# Mutating an antibody Fv against the protease Prp

The target was the ribosomal processing cysteine protease Prp from Eubacteriales.

Target sequence: MTQITELYRDNELIGFRVGGHANYSIPGRDIVCAAISALTINTINSIGELSDAEMEIQEGLNGNIQYCVVSKPDIITHTLLKAALIGYKNIAEQYPENVSIVERR

Starting Fv, numbered sequentially along each chain: VH: EVQLVESGGGLVQPGGSLRLSCAASGFILFFYVIHWVRQAPGKGLEWVAYIHPNYAEIDYADSVKGRFTISADTSKNTAYLQMNSLRAEDTAVYYCSRARGNRKHPGYFIYWGQGTLVTVSS VL: DIQMTQSPSSLSASVGDRVTITCRASQAIDDELAWYQQKPGKAPKLLIYAADSLRSGVPSRFSGSGSGTDFTLTISSLQPEDFATYYCQSTYGTITFGQGTKVEIK

The predicted pose of the binder on its target:
Amino acid sequence: MTQITELYRDNELIGFRVGGHANYSIPGRDIVCAAISALTINTINSIGELSDAEMEIQEGLNGNIQYCVVSKPDIITHTLLKAALIGYKNIAEQYPENVSIVERR
Amino acid sequence: EVQLVESGGGLVQPGGSLRLSCAASGFILFFYVIHWVRQAPGKGLEWVAYIHPNYAEIDYADSVKGRFTISADTSKNTAYLQMNSLRAEDTAVYYCSRARGNRKHPGYFIYWGQGTLVTVSS
Amino acid sequence: DIQMTQSPSSLSASVGDRVTITCRASQAIDDELAWYQQKPGKAPKLLIYAADSLRSGVPSRFSGSGSGTDFTLTISSLQPEDFATYYCQSTYGTITFGQGTKVEIK
């Protein structure tokens, strides 16, 4: 199961942790991992190209990727992070046995 | 902790070759611009090359074009500078540096390694 | 290529003095300029980016100003730990450093 964790600073969404990559050989899981990866990379690239935000993009435990805005968020970064959340939630709704979303306060 | 560790420097004769490594930790190198910057003894800073692995972007200073090749192995989180046809004027401490951000701010050198000395002498 | 000319090449000042270093670009570079501090035997440290933006963790006595071709780094009250060489750097088109300004504490 892939776990997507919402990351907050001062009650503002600033990023995500994307991980939990056990059993990647399951056929439906390969498609889900590809969708999550495409959304994640597109979100990182979009924030970098469309905003002045500074990001930290790190490998977490068990090969997780964590990406966070470390500068002061603006309307562009808020919008792109919320769009990513909408995308992650849609994937989790379609594949609830493969993807879960966790809010971290 | 963001860290960059250079290695591979040493003494080499003119016309020789060396490969420098920049081992990165604390961040995913794929998403960042990595630069090489050199400083000849007692002299100022000179930019050498950069690579942005995510966008497959590479560029070189005119002084090293055709002789130096920058690359990255994202599976090892490491950048490399292959230096061929070395000249005495290539003698310098070579630093690798991570840029501040991704594509929009490619040239602000926020993190630096300790440097590795390359000496080109007969 | 863009050439970056710093002035002065060196200066001596007392603790508490206001120090000003200038950097001139050979052509307009908008605000695409950074300032670095380098102490002997150490790698450079980014102080200012985008001409006037202070890097997190850099003391507020450092400030940058300017746009286009003329840029200034100011140290409002020089401290003993500010003994160093300072470099400006353009990222507009090509990446080019100034020749450096050595600041010595009396």

All structures and binding effects here came from computation, not from experiment.

## Heavy-chain Ile28→Val and Tyr55→Gln

Ile28, in CDR-H1, made a backbone hydrogen bond with target Ile57 and packed against Ile57, Gln58, Glu59 and Ile65. Tyr55, in CDR-H2, hydrogen-bonded to target Glu49 and lay against it. In silico, this mutant's affinity fell far below that of the parent, the best design so far. No reliable pose emerged, so neither mutation could be singled out.

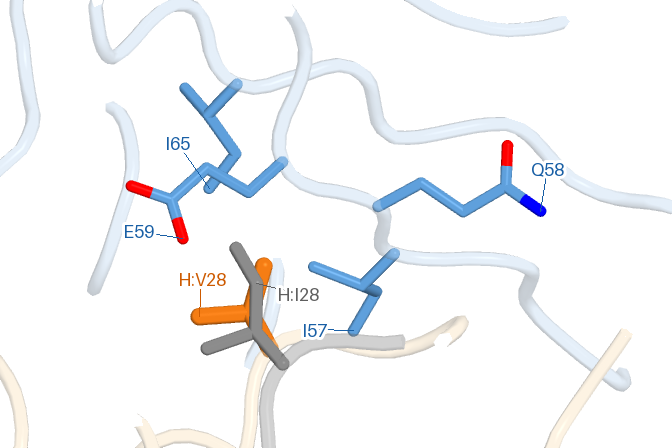
Heavy-chain Ile28→Val near target Ile57, Gln58, Glu59 and Ile65, with the old side chain gray, the new one orange and target residues blue. Throughout, dashed lines are the polar contacts of just the one model drawn; some don't hold up in repeat predictions, and the text doesn't count them.

## Heavy-chain Tyr32→Ile

Tyr32, in CDR-H1, hydrogen-bonded to the backbone of target strand residues Met55 and Ile57 and packed against Ile57. Scoring placed the mutant below the parent. Isoleucine only grazed Ile57, probably because it is shorter, and it has no hydroxyl to offer the strand.

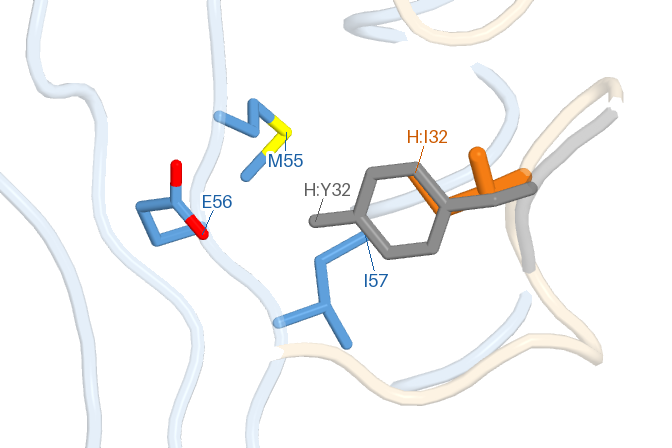
Heavy-chain Tyr32→Ile beside target Met55, Glu56 and Ile57.

## Heavy-chain Gly101→His and Phe109→Met

Neither CDR-H3 residue had a steady target contact. The mutant was predicted to be a better binder and became the parent. His101 nestled against target Ile44, Met55 and Ile57, while heavy-chain Arg103 gained a backbone hydrogen bond with target Gly48 and a salt bridge with Glu49. Met109 made no lasting contact. Covering the hydrophobic patch between helix and strand plausibly helped, though this pair could not separate the mutations.

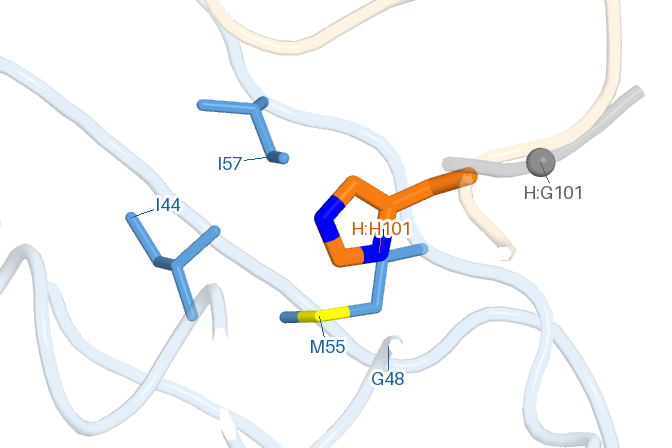
Heavy-chain Gly101→His among target Ile44, Gly48, Met55 and Ile57.

## Heavy-chain Arg100→Met and Lys104→Arg

In this parent's CDR-H3, Arg100 hydrogen-bonded to the backbone of target Asp52, and Lys104 just brushed Glu49. Predicted binding improved, and both mutations were carried forward. Met100 packed against target Glu54. Arg104 lay against Ser51, bonded to the Leu50 backbone and formed a salt bridge with Asp52. Heavy-chain Asn102 gained hydrogen bonds to target Ser51, Ala53 and Glu54, although Arg103 lost its salt bridge. Together, the mutations seemed to fit CDR-H3 more closely to this acidic target loop.

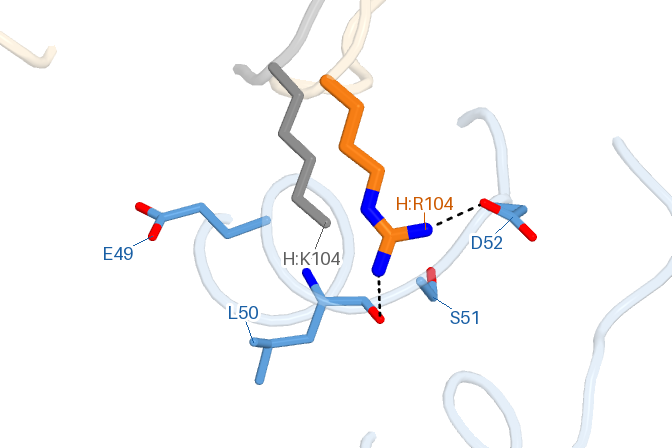
Heavy-chain Lys104→Arg beside target Glu49, Leu50, Ser51 and Asp52.

## Heavy-chain Arg103→Asn and Arg104→Lys

Arg103 rested on target Gly48 and Glu49, bonding backbone to backbone with Gly48, while Arg104 held Leu50, Ser51 and Asp52. Modelled affinity declined relative to the parent. Asn103 kept only the Gly48 packing, Lys104 scarcely reached Glu49, and heavy-chain His101 slid off target Ile44 and Met55. Lysine preserves the charge, but arginine's broader hydrogen-bonding head may matter at either position.

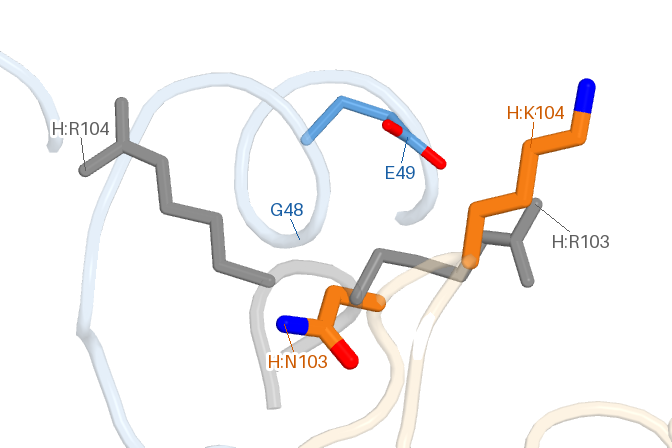
Heavy-chain Arg103→Asn and Arg104→Lys near target Gly48 and Glu49, with the old binder laid onto the new pose.

## Heavy-chain Gly26→Ile and Phe31→Arg

In CDR-H1, Gly26 lightly touched target Gln58, and Phe31 sat against Ile41, Ile44, Ile57 and Ile65. Scoring put the mutant far below the parent. Its pose was too uncertain to read. Burying a charge among isoleucines is a likely cost, but the added bulk at position 26 may have contributed.

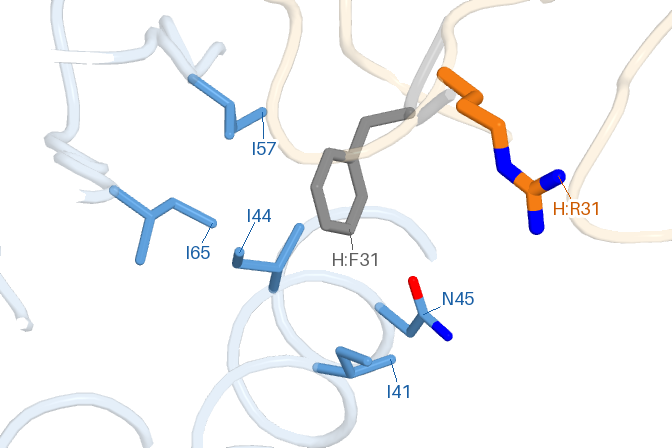
Heavy-chain Phe31→Arg near target Ile41, Ile44, Asn45, Ile57 and Ile65, with the mutant laid onto the parent's pose.

## Heavy-chain Gly26→Ser

Gly26 had only its glancing contact with target Gln58. The mutant was predicted to bind about as well as the parent, which was retained. Serine touched Gln58 just as lightly, suggesting room for a small side chain at this edge.

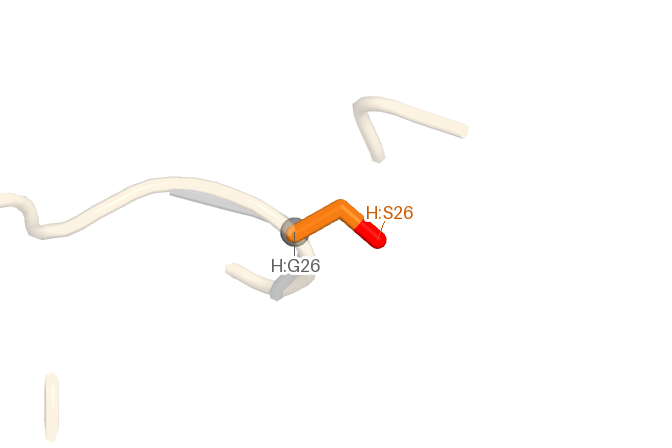
Heavy-chain Gly26→Ser, with no target residue near enough to draw.

## Heavy-chain Phe31→Tyr and Met100→Ala

Phe31 occupied the target's isoleucine cluster, and Met100 leaned on target Glu54. Computed binding was reduced. Tyr31 kept Ile44 and Ile57 but lost Ile41 and Ile65, and Ala100 had no steady contact. Heavy-chain His101 and Asn102 also lost hydrogen bonds to the target loop. Either a hydroxyl in a greasy site or the shortened side chain could have been responsible.

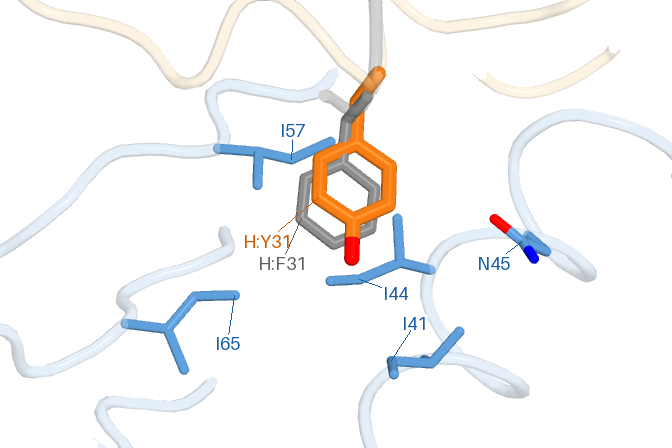
Heavy-chain Phe31→Tyr among target Ile41, Ile44, Asn45, Ile57 and Ile65.

## Heavy-chain Ile28→Leu and Tyr55→Leu

Ile28 lay along the target strand at Ile57, while Tyr55 packed against target Asn45 and Glu49 and hydrogen-bonded to the latter. In silico, affinity was on par with the parent, so neither mutation was adopted. Leu28 reproduced isoleucine's contacts, as suits a hydrophobic residue of equal size. Leu55 hardly met the helix, so the Glu49 hydrogen bond appeared dispensable in this pairing.

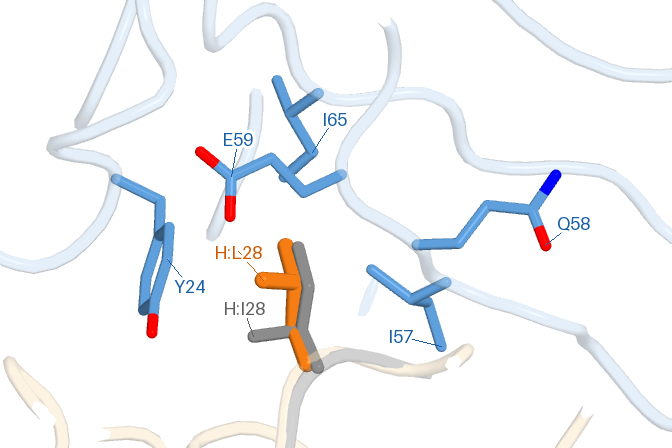
Heavy-chain Ile28→Leu near target Tyr24, Ile57, Gln58, Glu59 and Ile65.

## Heavy-chain Met100→Arg and light-chain Thr91→Ile

Met100 packed against target Glu54, whereas Thr91, in CDR-L3, had no steady contact. The mutant scored below the parent. Arg100 formed a salt bridge with Glu54 and bonded to the Asp52 backbone, but heavy-chain Asn102 lost its bonds to target Ala53 and Glu54. Arginine may have disturbed its neighbor, though Ile91, still off the target, could have acted indirectly.

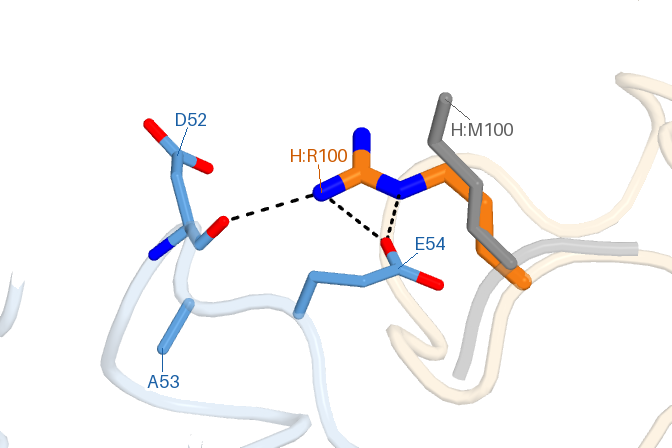
Heavy-chain Met100→Arg beside target Asp52, Ala53 and Glu54.

## Heavy-chain Phe31→Tyr and Asn102→Asp

Phe31 packed into the isoleucine cluster, and Asn102 hydrogen-bonded to target Ser51, Ala53 and Glu54. The mutant was predicted to be a much worse binder. Tyr31 lost target Ile41, and Asp102 put a negative charge near target Asp52 while giving up asparagine's bonds. Repulsion and the missing amide donor probably added to any cost of the tyrosine.

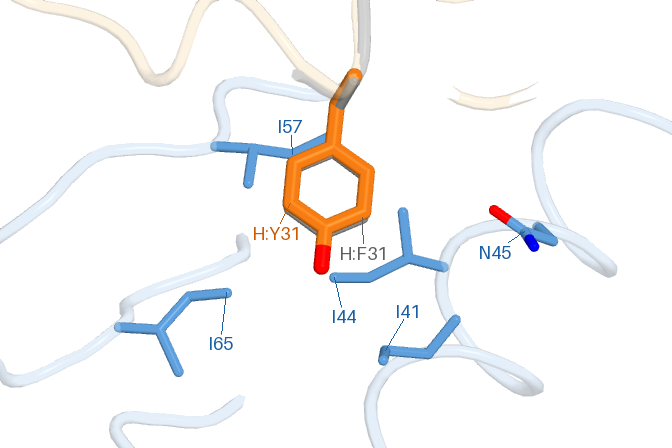
Heavy-chain Phe31→Tyr beside target Ile41, Ile44, Asn45, Ile57 and Ile65.

## Heavy-chain His101→Gly

His101 packed against target Ile44, Met55 and Ile57 and hydrogen-bonded to Ile44 and Glu54. Predicted binding was reduced. Glycine made backbone bonds to Glu54 and Met55 but left the hydrophobic patch uncovered. This lone reversion supported a real contribution from the histidine ring in the models.

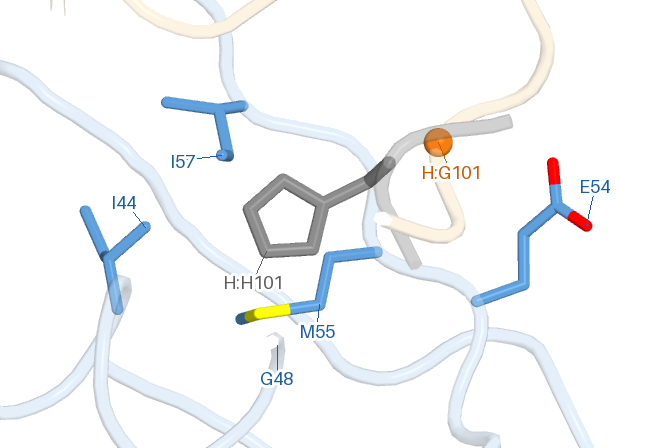
Heavy-chain His101→Gly among target Ile44, Gly48, Glu54, Met55 and Ile57.

## Heavy-chain Tyr32→Arg

Tyr32 bonded to the backbone of target Met55 and Ile57 and rested on Ile57. Modelled affinity declined relative to the parent. Arg32 kept the Met55 bond and gained a salt bridge with Glu56, but lost Ile57, and heavy-chain His101 left target Ile44 and Met55. Like isoleucine, arginine apparently could not match tyrosine's combination of packing and hydrogen bonding.

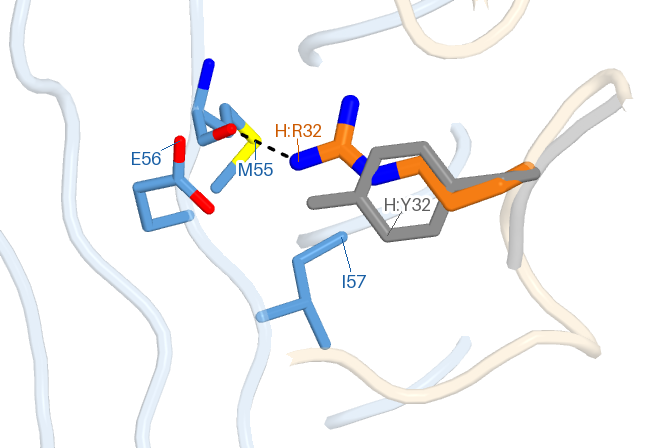
Heavy-chain Tyr32→Arg beside target Met55, Glu56 and Ile57.

## Heavy-chain Tyr55→Phe

Tyr55 lay against target Asn45 and Glu49, hydrogen-bonding to Glu49. Scoring placed the mutant below the parent. Phe55 kept only Asn45, and heavy-chain Asn102 lost its bonds to the target loop. Because Leu55 had been tolerated alongside Leu28, the missing hydroxyl seemed an incomplete explanation, and the change around CDR-H3 may have mattered too.

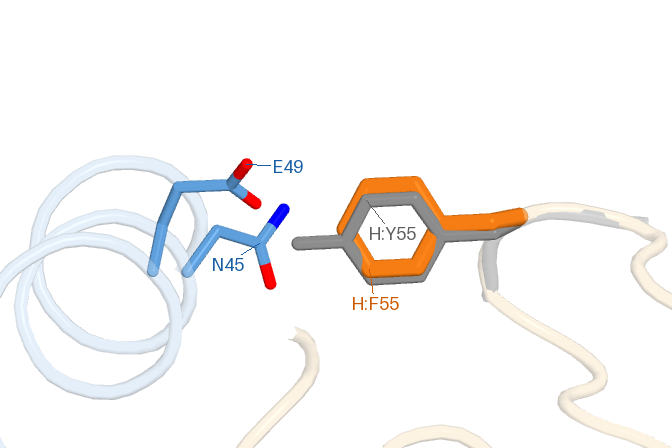
Heavy-chain Tyr55→Phe beside target Asn45 and Glu49.

## Heavy-chain Pro106→Glu

Pro106, in CDR-H3, had no steady target contact. The mutant was predicted to bind better and replaced the parent. Glu106 also stayed off the target, while heavy-chain Arg104 switched its hydrogen bond from the backbone of target Leu50 to that of Ser51. The contacts did not explain the gain, though removing proline may have relaxed the loop.

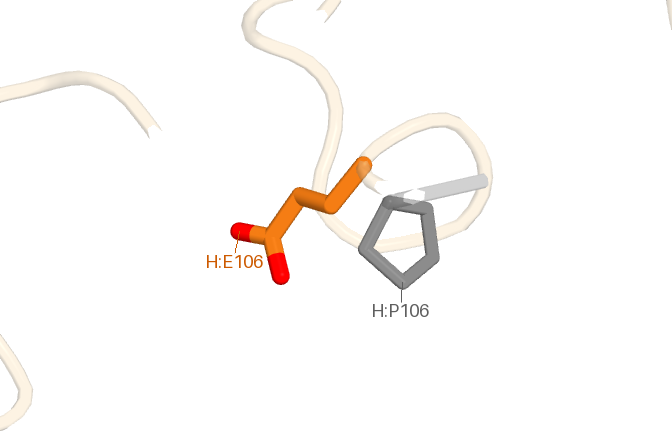
Heavy-chain Pro106→Glu, with no target residue close enough to show.

## The final design and what Prp wants

The best design carried heavy-chain Arg100→Met, Gly101→His, Lys104→Arg, Pro106→Glu and Phe109→Met. It was predicted to bind far better than the starting Fv, with a confidently modelled interface.

Final sequence: VH: EVQLVESGGGLVQPGGSLRLSCAASGFILFFYVIHWVRQAPGKGLEWVAYIHPNYAEIDYADSVKGRFTISADTSKNTAYLQMNSLRAEDTAVYYCSRAMHNRRHEGYMIYWGQGTLVTVSS VL: DIQMTQSPSSLSASVGDRVTITCRASQAIDDELAWYQQKPGKAPKLLIYAADSLRSGVPSRFSGSGSGTDFTLTISSLQPEDFATYYCQSTYGTITFGQGTKVEIK

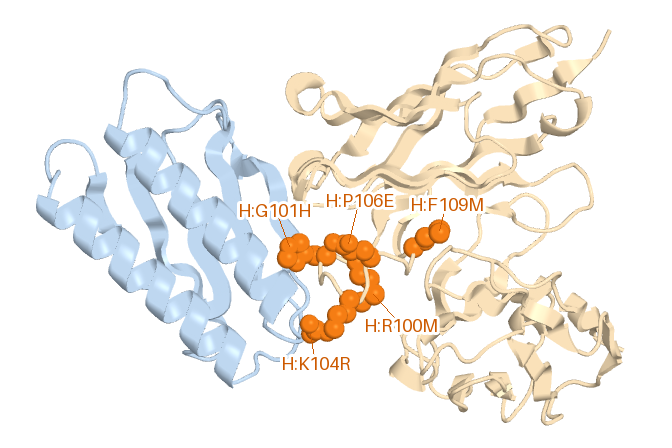
The final complex, with the target pale blue, the binder pale orange and side chains that differ from the start as orange spheres.

The predictions favored covering the target's hydrophobic patch around Ile44 and Ile57 with heavy-chain Phe31, His101 and either isoleucine or leucine at position 28. They favored heavy-chain Tyr32 for bonding to the strand backbone. Heavy-chain Asn54 and Tyr55 met the target helix and Arg98 paired with target Glu56, though only Tyr55 was varied.

Along target residues 48 to 54, the favored heavy-chain set was Met100, a neutral hydrogen-bond donor at Asn102, and arginines at 103 and 104, with glutamate preferred over proline at 106. These were mostly tested in pairs, so individual credit remained uncertain.

The models argued against polar or charged groups at heavy-chain position 31, a negative charge near target Asp52, and new salt bridges that came at the expense of His101's packing or Asn102's hydrogen bonds.